The target is a DUF3284 domain-containing protein from Spiroplasma.

Target sequence: MENNLLEQVYNYEKAVYQNTQQEQKRIMAVAVHFEIPAMPTEIFEILYKFLNQDAKTKITKDSSTGQVFIRKFNNQTLHYVLTKNHYTKEIELATFIDMNLFKINFDLIKVNNVNSEIVYTESWRWPTALKIKYRQKKLFKQKVKDKGYEIKTSIFEQLK

Starting binder sequence: MKIFDAPEFNELAVKFLAKFTKMSTEELKKLLKELEEKGDDDNEIINVMKYVIRFILQDRAEQ

Co-folded model of the target and the binder:
Amino acid sequence: MENNLLEQVYNYEKAVYQNTQQEQKRIMAVAVHFEIPAMPTEIFEILYKFLNQDAKTKITKDSSTGQVFIRKFNNQTLHYVLTKNHYTKEIELATFIDMNLFKINFDLIKVNNVNSEIVYTESWRWPTALKIKYRQKKLFKQKVKDKGYEIKTSIFEQLK
Amino acid sequence: MKIFDAPEFNELAVKFLAKFTKMSTEELKKLLKELEEKGDDDNEIINVMKYVIRFILQDRAEQ
């Protein structure tokens, strides 16, 4: 068992090294854009509140990159690394699921003195190049869109 | 050496991700080269380190 997992790590390491020498796509990413009639500071405080629902250790504007936070997502408790925390600009969380890299990103753009735009992105990175089938991408896109709508709704409710 | 079942692998990988994400691309490339030069493919910890570093480097290169 342990030797089999070590063998899997060795095989992945060799594949990643070879793929780095040759450009190959090993990522699936979907972004959802929506406008919010609020200023970046207001939105960011709501984003932290959303990310901190029922959490013991909270992510704040003062949290450092590299800090690890335990979050429950889809009935699964995972350790997420805060990889970006640029107040009013960007928040990014990353973890490993089944040896694959998974990321959640919020990118915030001030549009004018009334509106801001949020770009919500989910991405998966695999160790080997995958030919992602149309059906797989479509299903993932719909899941990310549904999550984006949930986030948008939560933000609008908090703005009231 | 009982750290390589699937849940234990992910936990160790996350710890290395947390440590290495703070390092510059140049520092990570240097560290990866040093780890590769050791030539100790039997070291489970070093192999997970290299695994995570390569993920980070690839992700940064594609942004």
């Amino acid at each position: 068992m342990e030797n089999n997992l070590l063998e899997q790590v060795y095989n992945y390491e060799k594949a990643v090294y070879q793929n780095t020498q040759q450009e190959q796509k090993r990522i699936m990413a979907v972004a959802v854009h929506f406008e919010i009639p609020a200023m970046p500071t207001e939105i960011f405080e709501i984003l932290y509140k959303f990310l901190n629902q029922d959490a013991k250790t909270k992510i704040t504007k003062d949290s450092s990159t590299g800090q690890v936070f335990i979050r429950k997502f889809n009935n699964q408790t995972l350790h997420y690394v805060l990889t970006k925390n640029h107040y009013t600009k960007e928040i990014e969380l990353a973890t490993f699921i089944d040896m694959n890299l998974f990321k959640i990103n919020f990118d915030l753009i001030k549009v004018n003195n009334v509106n801001s735009e949020i770009v919500y992105t989910e991405s998966w990175r695999w160790p080997t190049a995958l030919k992602i089938k149309y059906r797989q991408k479509k299903l993932f896109k719909q899941k990310v869109k549904d999550k984006g709508y949930e986030i948008k709704t939560s933000i609008f409710e908090q703005l009231k | 050496m009982k750290i390589f079942d699937a849940p234990e692998f992910n936990e160790l990988a996350v710890k290395f991700l947390a440590k290495f994400t703070k390092m510059s691309t140049e520092e990570l490339k240097k560290l990866l080269k040093e780890l590769e030069e050791k030539g100790d493919d039997d070291n489970e910890i070093i192999n997970v380190m290299k695994y995570v570093i390569r993920f980070i480097l690839q992700d940064r290169a594609e942004q």

All structures and changes in binding described here come from prediction, not from measurement.

What happens when Ala18, in the binder's first helix, is changed to Met?

Result: The mutation is predicted to weaken binding. Ala18 rests against target Gly66 and Val81. Met keeps Val81 and reaches Val68, but Gly66 loses contact with both this position and binder Lys22. The longer side chain probably fits less well where the helix lies close to the target. Ala18 stays.

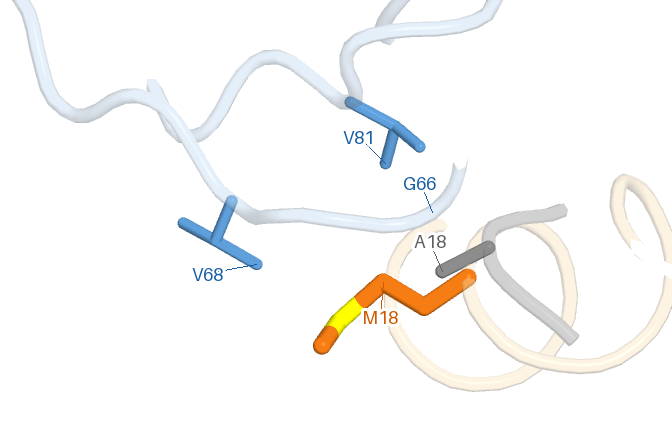
Ala18 to Met beside target Gly66, Val68 and Val81, with the old side chain gray, the new one orange and target residues blue. Only one of the repeated predictions is pictured each time, with dashes for its possible hydrogen bonds; the text follows the consensus of the predictions, so the two can differ.

How does the binder respond to Asn10 to Asp, in the same helix?

Result: The modelled interaction gets stronger. Asn10 packs against target Phe96 and hydrogen-bonds to the backbone of Met99. Asp keeps both, adding contact with Ile97 and a hydrogen bond to the backbone of Asp98. A carboxylate is a good acceptor for backbone NH groups, which may outweigh the nearby negative charge of Asp98. This mutant becomes the parent.

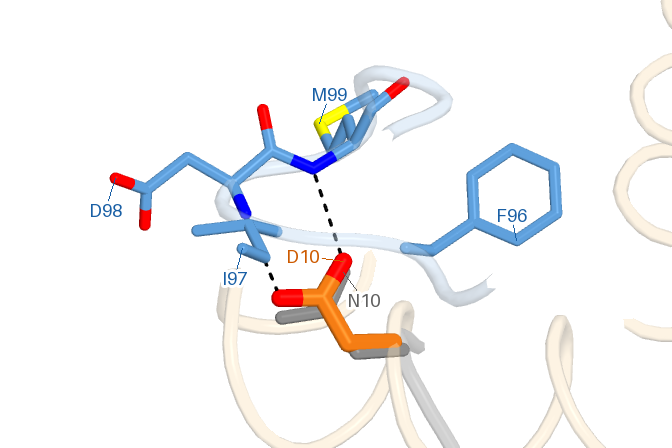
Asn10 to Asp, with target Phe96, Ile97, Asp98 and Met99.

What does Leu17 to Gln, also in the first helix, do?

Result: It is predicted to be strongly deleterious. The parent's Leu17 lies on a hydrophobic patch formed by target Val81, Ala94 and Phe96, whereas the mutant cannot be placed reliably. Burying a polar amide there would likely cost hydrogen bonds to water without replacing them. Leu17 is kept.

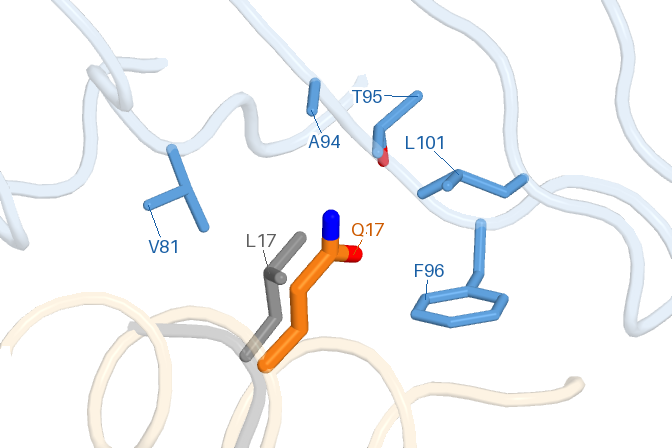
Leu17 to Gln, overlaid on the parent's pose, near target Val81, Ala94 and Phe96.

What if Phe9 to Gly, Asp10 to Glu, Ala18 to Leu and, in the third helix, Phe55 to Asp are combined?

Result: This mutant is expected to be a much weaker binder. No dependable complex emerges. In the parent, Phe9 touches target Met99, and Phe55 nestles among Phe96, Leu101, Arg125, Trp126 and Pro127. A charge in that largely nonpolar site is a plausible problem, but the mutations cannot be judged separately. None is retained.

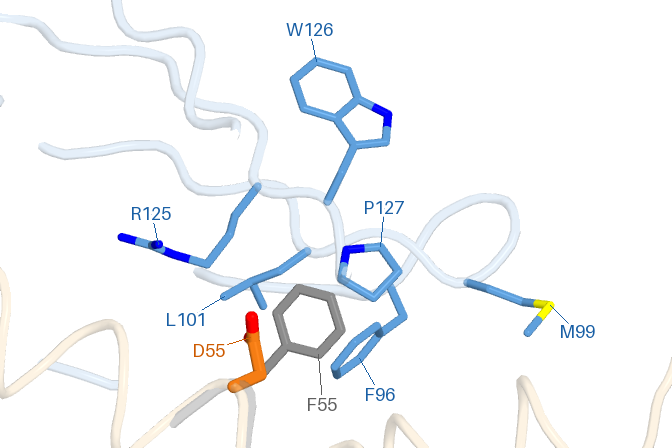
Phe55 to Asp, overlaid on the parent's pose, near target Phe96, Leu101, Trp126 and Pro127.

How do Asp10 to Asn, Val14 to Thr, Thr21 to Glu and Phe55 to Val fare together?

Result: They are predicted to impair binding severely, and the binder's position becomes uncertain. The parent's Val14 contacts target His79 and Thr95, while Thr21 only grazes the surface. Reverting to Asn10 presumably gives back the earlier gain, and Val55 offers far less packing surface than Phe, though each mutation's share is unknown. The parent stands.

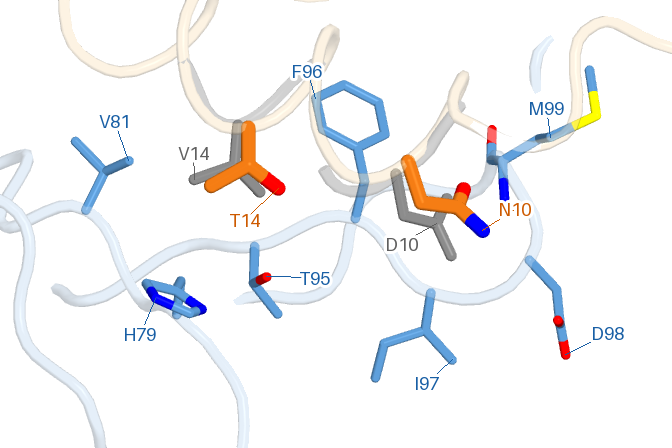
Asp10 to Asn and Val14 to Thr, overlaid on the parent's pose, near target His79, Thr95, Phe96 and Asp98.

What follows from changing the binder's Ala18 to Gly?

Result: The modelled interaction gets much weaker. Without the methyl group that met target Gly66 and Val81, position 18 makes no lasting contact, and the binder adopts a different pose. Gly also tends to destabilize helices. Together with the Met mutant, this suggests a site that suits a small side chain, so Ala remains.

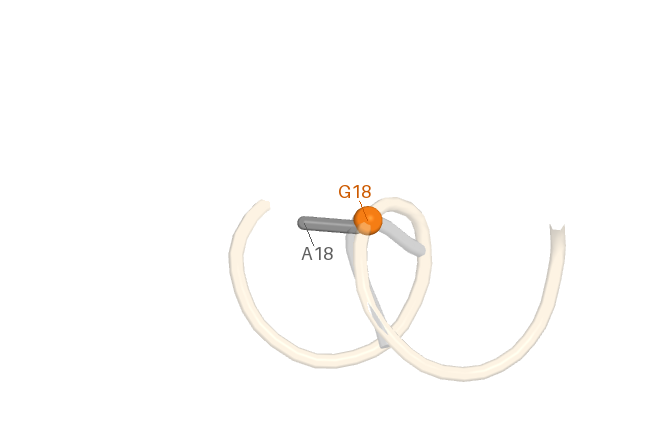
Ala18 to Gly, with the parent overlaid on the mutant's pose and no target residue near enough to draw.

What is the effect of Gln58 to Glu, in the binder's third helix?

Result: The mutation is predicted to be neutral. Gln58 leans against target Arg125; Glu does the same and adds salt bridges to Arg26 and Arg125. The charges match, but the cost of shedding water may cancel their attraction. The parent keeps Gln58.

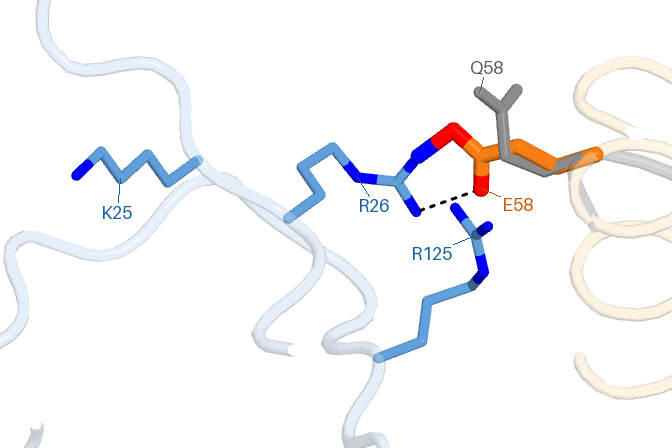
Gln58 to Glu, with target Lys25, Arg26 and Arg125.

And what about the binder's Asp10 to Trp?

Result: This is predicted to weaken binding greatly. Trp touches target Phe96, Asp98 and Met99, but the backbone hydrogen bonds disappear, as does the contact with Ile97. Binder Phe9 also leaves Met99, although binder Met1 now reaches it. Bulk seems a poor substitute for an acceptor matched to this loop. Asp10 stays.

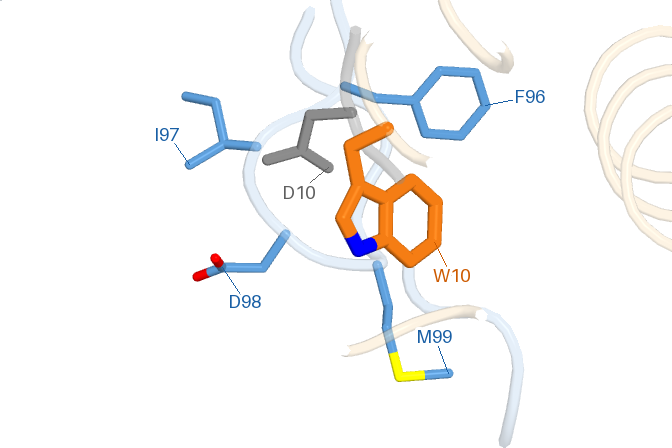
Asp10 to Trp, with target Phe96, Ile97, Asp98 and Met99.

What happens with Asp10 to Ser and Val14 to Phe in the first helix, plus Tyr51 to Leu and Glu62 to Ile in the third?

Result: A much weaker binder is expected. The pose shifts, and Phe14 spreads across target Val68, His79, Tyr80, Val81 and Thr95. Meanwhile Ser10 only brushes the loop that Asp held, Leu51 lacks Tyr's hydrogen bond to the Met99 backbone, and Ile62 cannot form Glu's salt bridge with Arg125. The extra packing apparently fails to offset these combined losses, and the set is dropped.

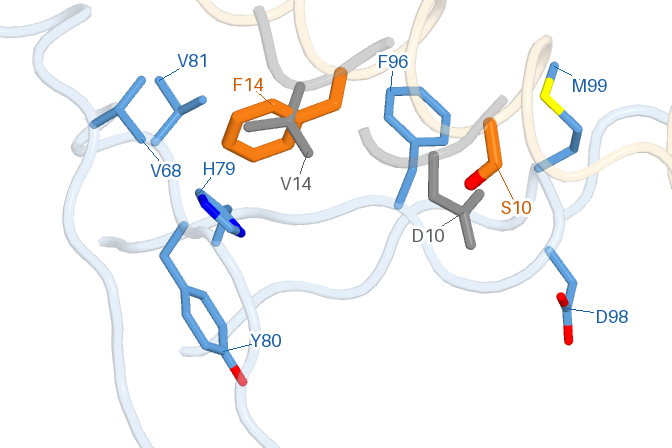
Val14 to Phe and Asp10 to Ser, with target Val68, His79, Val81, Phe96 and Asp98.

How does the binder fare with Pro7 to Glu and Phe9 to Lys in the first helix, and Tyr51 to Gln and Gln58 to Glu in the third?

Result: The combination is predicted to improve binding. Position 7 makes no persistent target contact before or after, and Lys9 touches target Met99 as Phe did. Gln51 retains Tyr's packing against Met99 and Pro127 without its hydrogen bond, while Glu58 pairs with Arg26 and Arg125.

The pose shifts, bringing binder Ala13, Val14 and Leu17 against target Met99, Val68 and Thr83, respectively. This reseating may explain the gain, but no single mutation can be credited, and Glu58 alone was predicted to be neutral. This mutant becomes the parent.

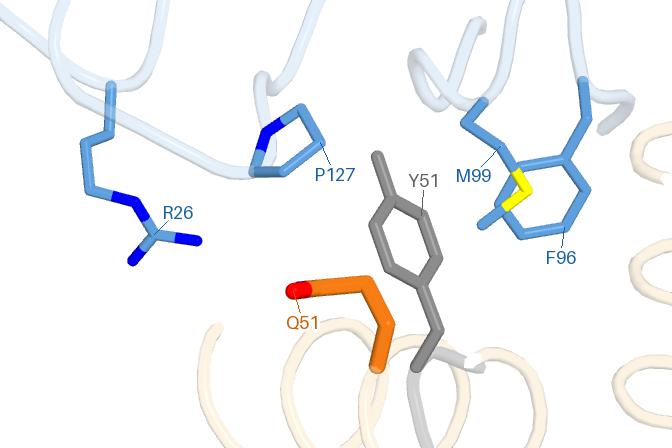
Tyr51 to Gln, with target Arg26, Phe96, Met99 and Pro127.

What does Ala6 to Met, early in the first helix, do?

Result: Predicted binding is essentially unchanged. Ala6 hardly reaches target Asp98, whereas Met packs against it; elsewhere, binder Leu17 loses contact with Thr83. A nonpolar chain probably gains little from touching a charged residue at the interface's edge. Ala6 is retained.

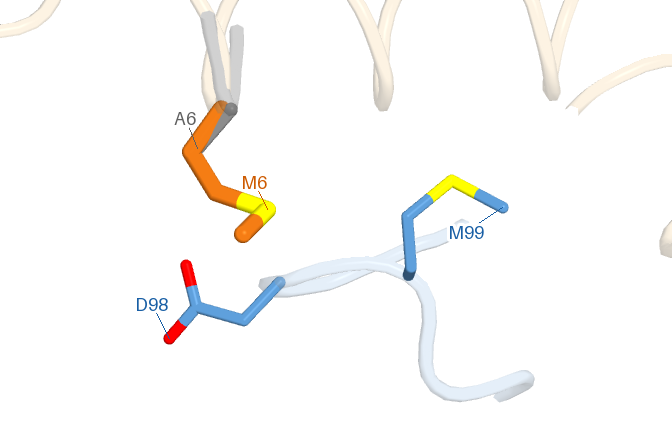
Ala6 to Met, with target Asp98 and Met99.

What if the binder carries Ala6 to Tyr, Leu17 to Asn, Glu58 to Ser and Glu62 to Tyr?

Result: The modelled interaction weakens sharply, with no trustworthy pose. The mutant removes acids that paired with target Arg26 and Arg125, and makes position 17 polar. The earlier Gln17 mutant casts suspicion on Asn17, although its effect is not isolated. The parent is unchanged.

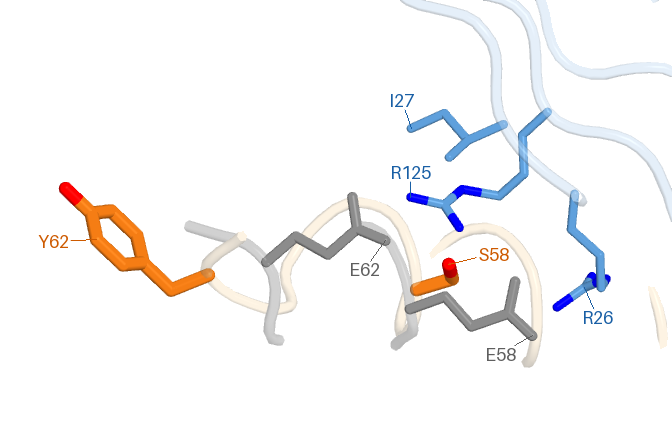
Glu62 to Tyr and Glu58 to Ser, overlaid on the parent's pose, near target Arg26, Ile27 and Arg125.

How do Asp10 to Glu, Val14 to Leu, Leu17 to Ile and Lys22 to Arg, all in the first helix, affect the binder?

Result: Together they are predicted to be highly deleterious, leaving the binding mode unresolved. In the parent, these positions meet the target's Asp98 loop, Val68, the Val81 patch and Thr65, respectively. Each mutation preserves chemical character but alters length or branching, suggesting that shape matters somewhere along this face. None carries forward.

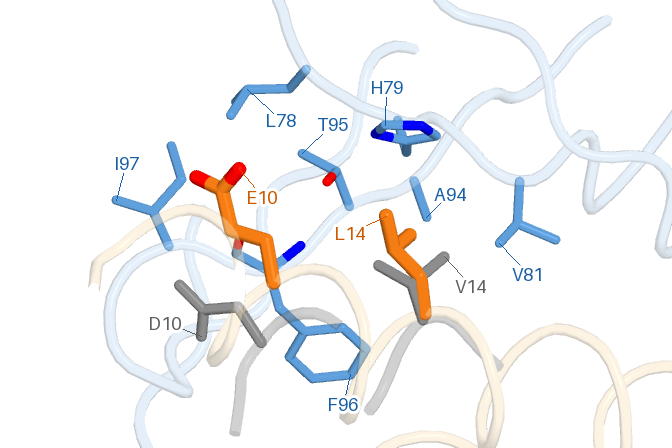
Val14 to Leu and Asp10 to Glu, overlaid on the parent's pose, near target His79, Val81, Phe96 and Ile97.

What comes of Ala6 to Leu, Asp10 to Ser, Leu17 to Asn and, at the binder's C-terminus, Gln63 to Arg?

Result: Binding is predicted to be badly impaired, and no convincing placement is found. The mutant replaces Gln63, which hydrogen-bonds to target Lys84, with a residue sharing the lysine's charge. It also gives up both the Asp10 carboxylate and the hydrophobic Leu17. Any of these could contribute, and the parent is kept.

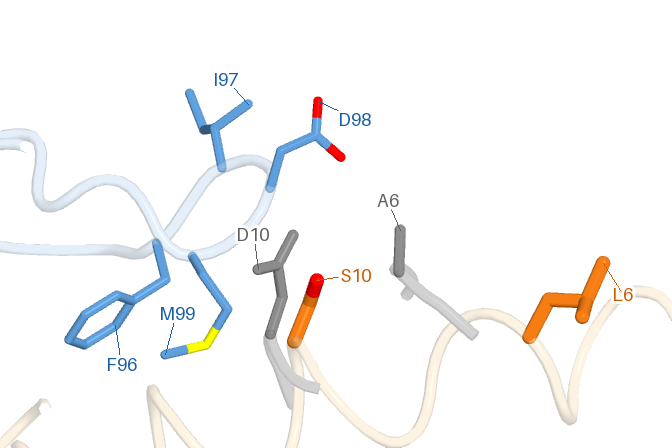
Asp10 to Ser and Ala6 to Leu, overlaid on the parent's pose, near target Phe96, Ile97, Asp98 and Met99.

What is the effect of the binder's Lys9 to Ile?

Result: The mutant is expected to be a far weaker binder, and its pose is uncertain. Lys9 lies against target Met99, as Phe did earlier, so a positive charge does not appear essential. Branching near the backbone may suit this helical position poorly, but the contacts do not explain so large a loss. Lys9 stays.

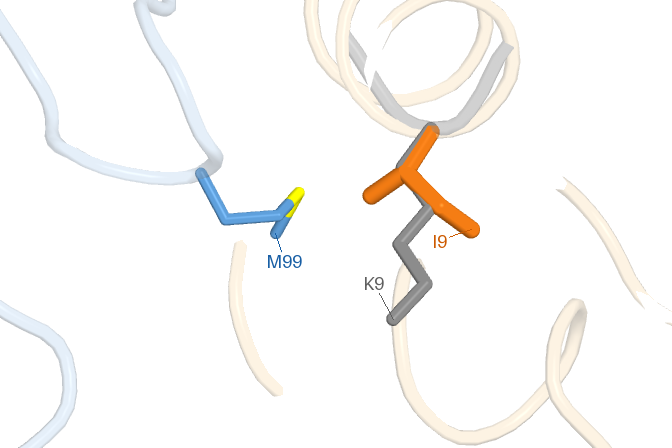
Lys9 to Ile, overlaid on the parent's pose, near target Met99.

What happens when Ala13 to Leu joins Phe55 to His, Glu58 to Gly and Glu62 to Leu?

Result: The set is predicted to weaken binding markedly. No reliable complex is obtained. The parent's Ala13 sits against target Phe96 and Met99, where Leu might be crowded. His55 is more polar than Phe, and the acids facing Arg125 from positions 58 and 62 are gone. The causes cannot be separated, and the parent remains.

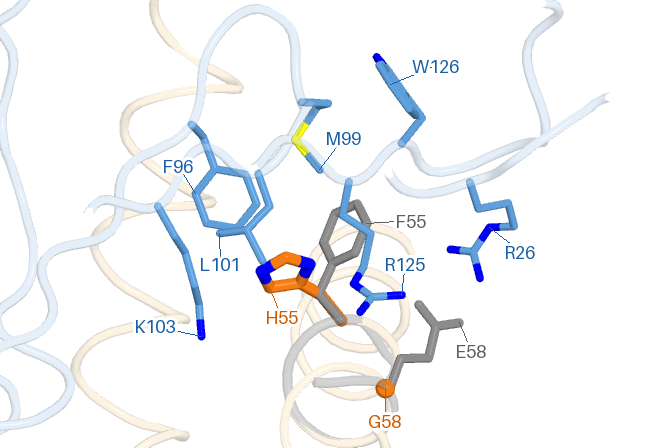
Phe55 to His and Glu58 to Gly, overlaid on the parent's pose, near target Arg26, Phe96, Leu101 and Arg125.

How does the binder respond to Phe55 to Glu alone?

Result: The mutation is predicted to be severely deleterious, with no credible pose. Although target Arg125 is nearby, Phe55 also packs against Phe96, Leu101, Trp126 and Pro127. This site probably needs a large nonpolar side chain, consistent with the combinations containing Asp, Val or His here. Phe55 is kept.

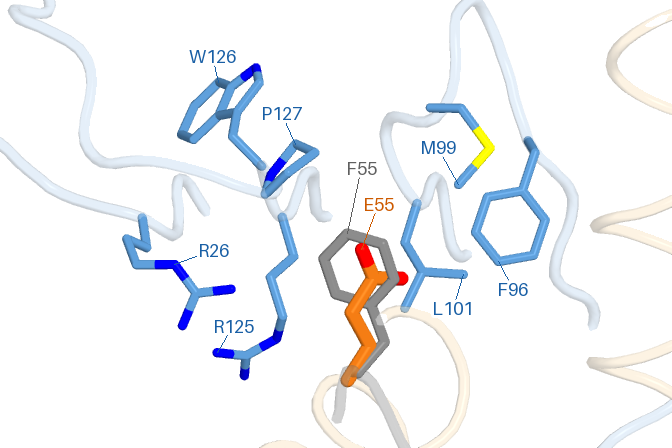
Phe55 to Glu, overlaid on the parent's pose, near target Phe96, Leu101, Arg125, Trp126 and Pro127.

The best design overall carries Pro7 to Glu, Phe9 to Lys, Asn10 to Asp, Tyr51 to Gln and Gln58 to Glu. Its interface is modelled with confidence, and it is expected to be a much stronger binder than the starting design.

Final binder sequence: MKIFDAEEKDELAVKFLAKFTKMSTEELKKLLKELEEKGDDDNEIINVMKQVIRFILEDRAEQ

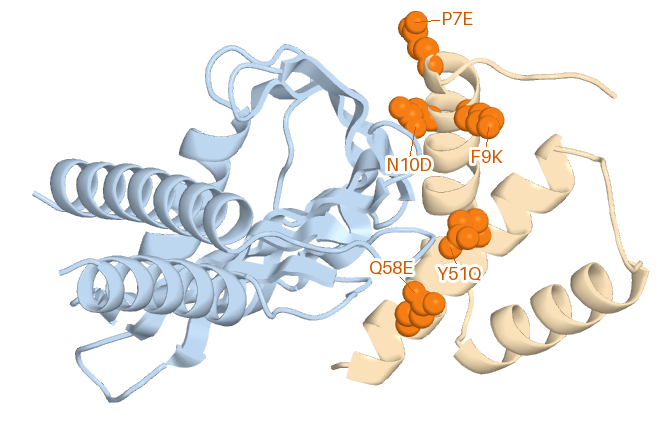
The final complex, with the target pale blue, the binder pale orange and side chains that differ from the start shown as orange spheres.

For this target, the predictions favor hydrophobic anchors on the binder's first and third helices: Leu17 on the target's Val81, Ala94 and Phe96, and Phe55 among Phe96, Leu101, Trp126 and Pro127. They also favor Asp10, a short acceptor for the backbone of target Asp98 and Met99, and a small Ala18 against Gly66 and Val81. Binder Glu58, Asp59 and Glu62 complement the target's Arg26, Lys103 and Arg125, although an added salt bridge need not strengthen predicted binding. The predictions argue against polar or charged replacements for the anchors, Trp at position 10, Met or Gly at position 18, and Ile at position 9.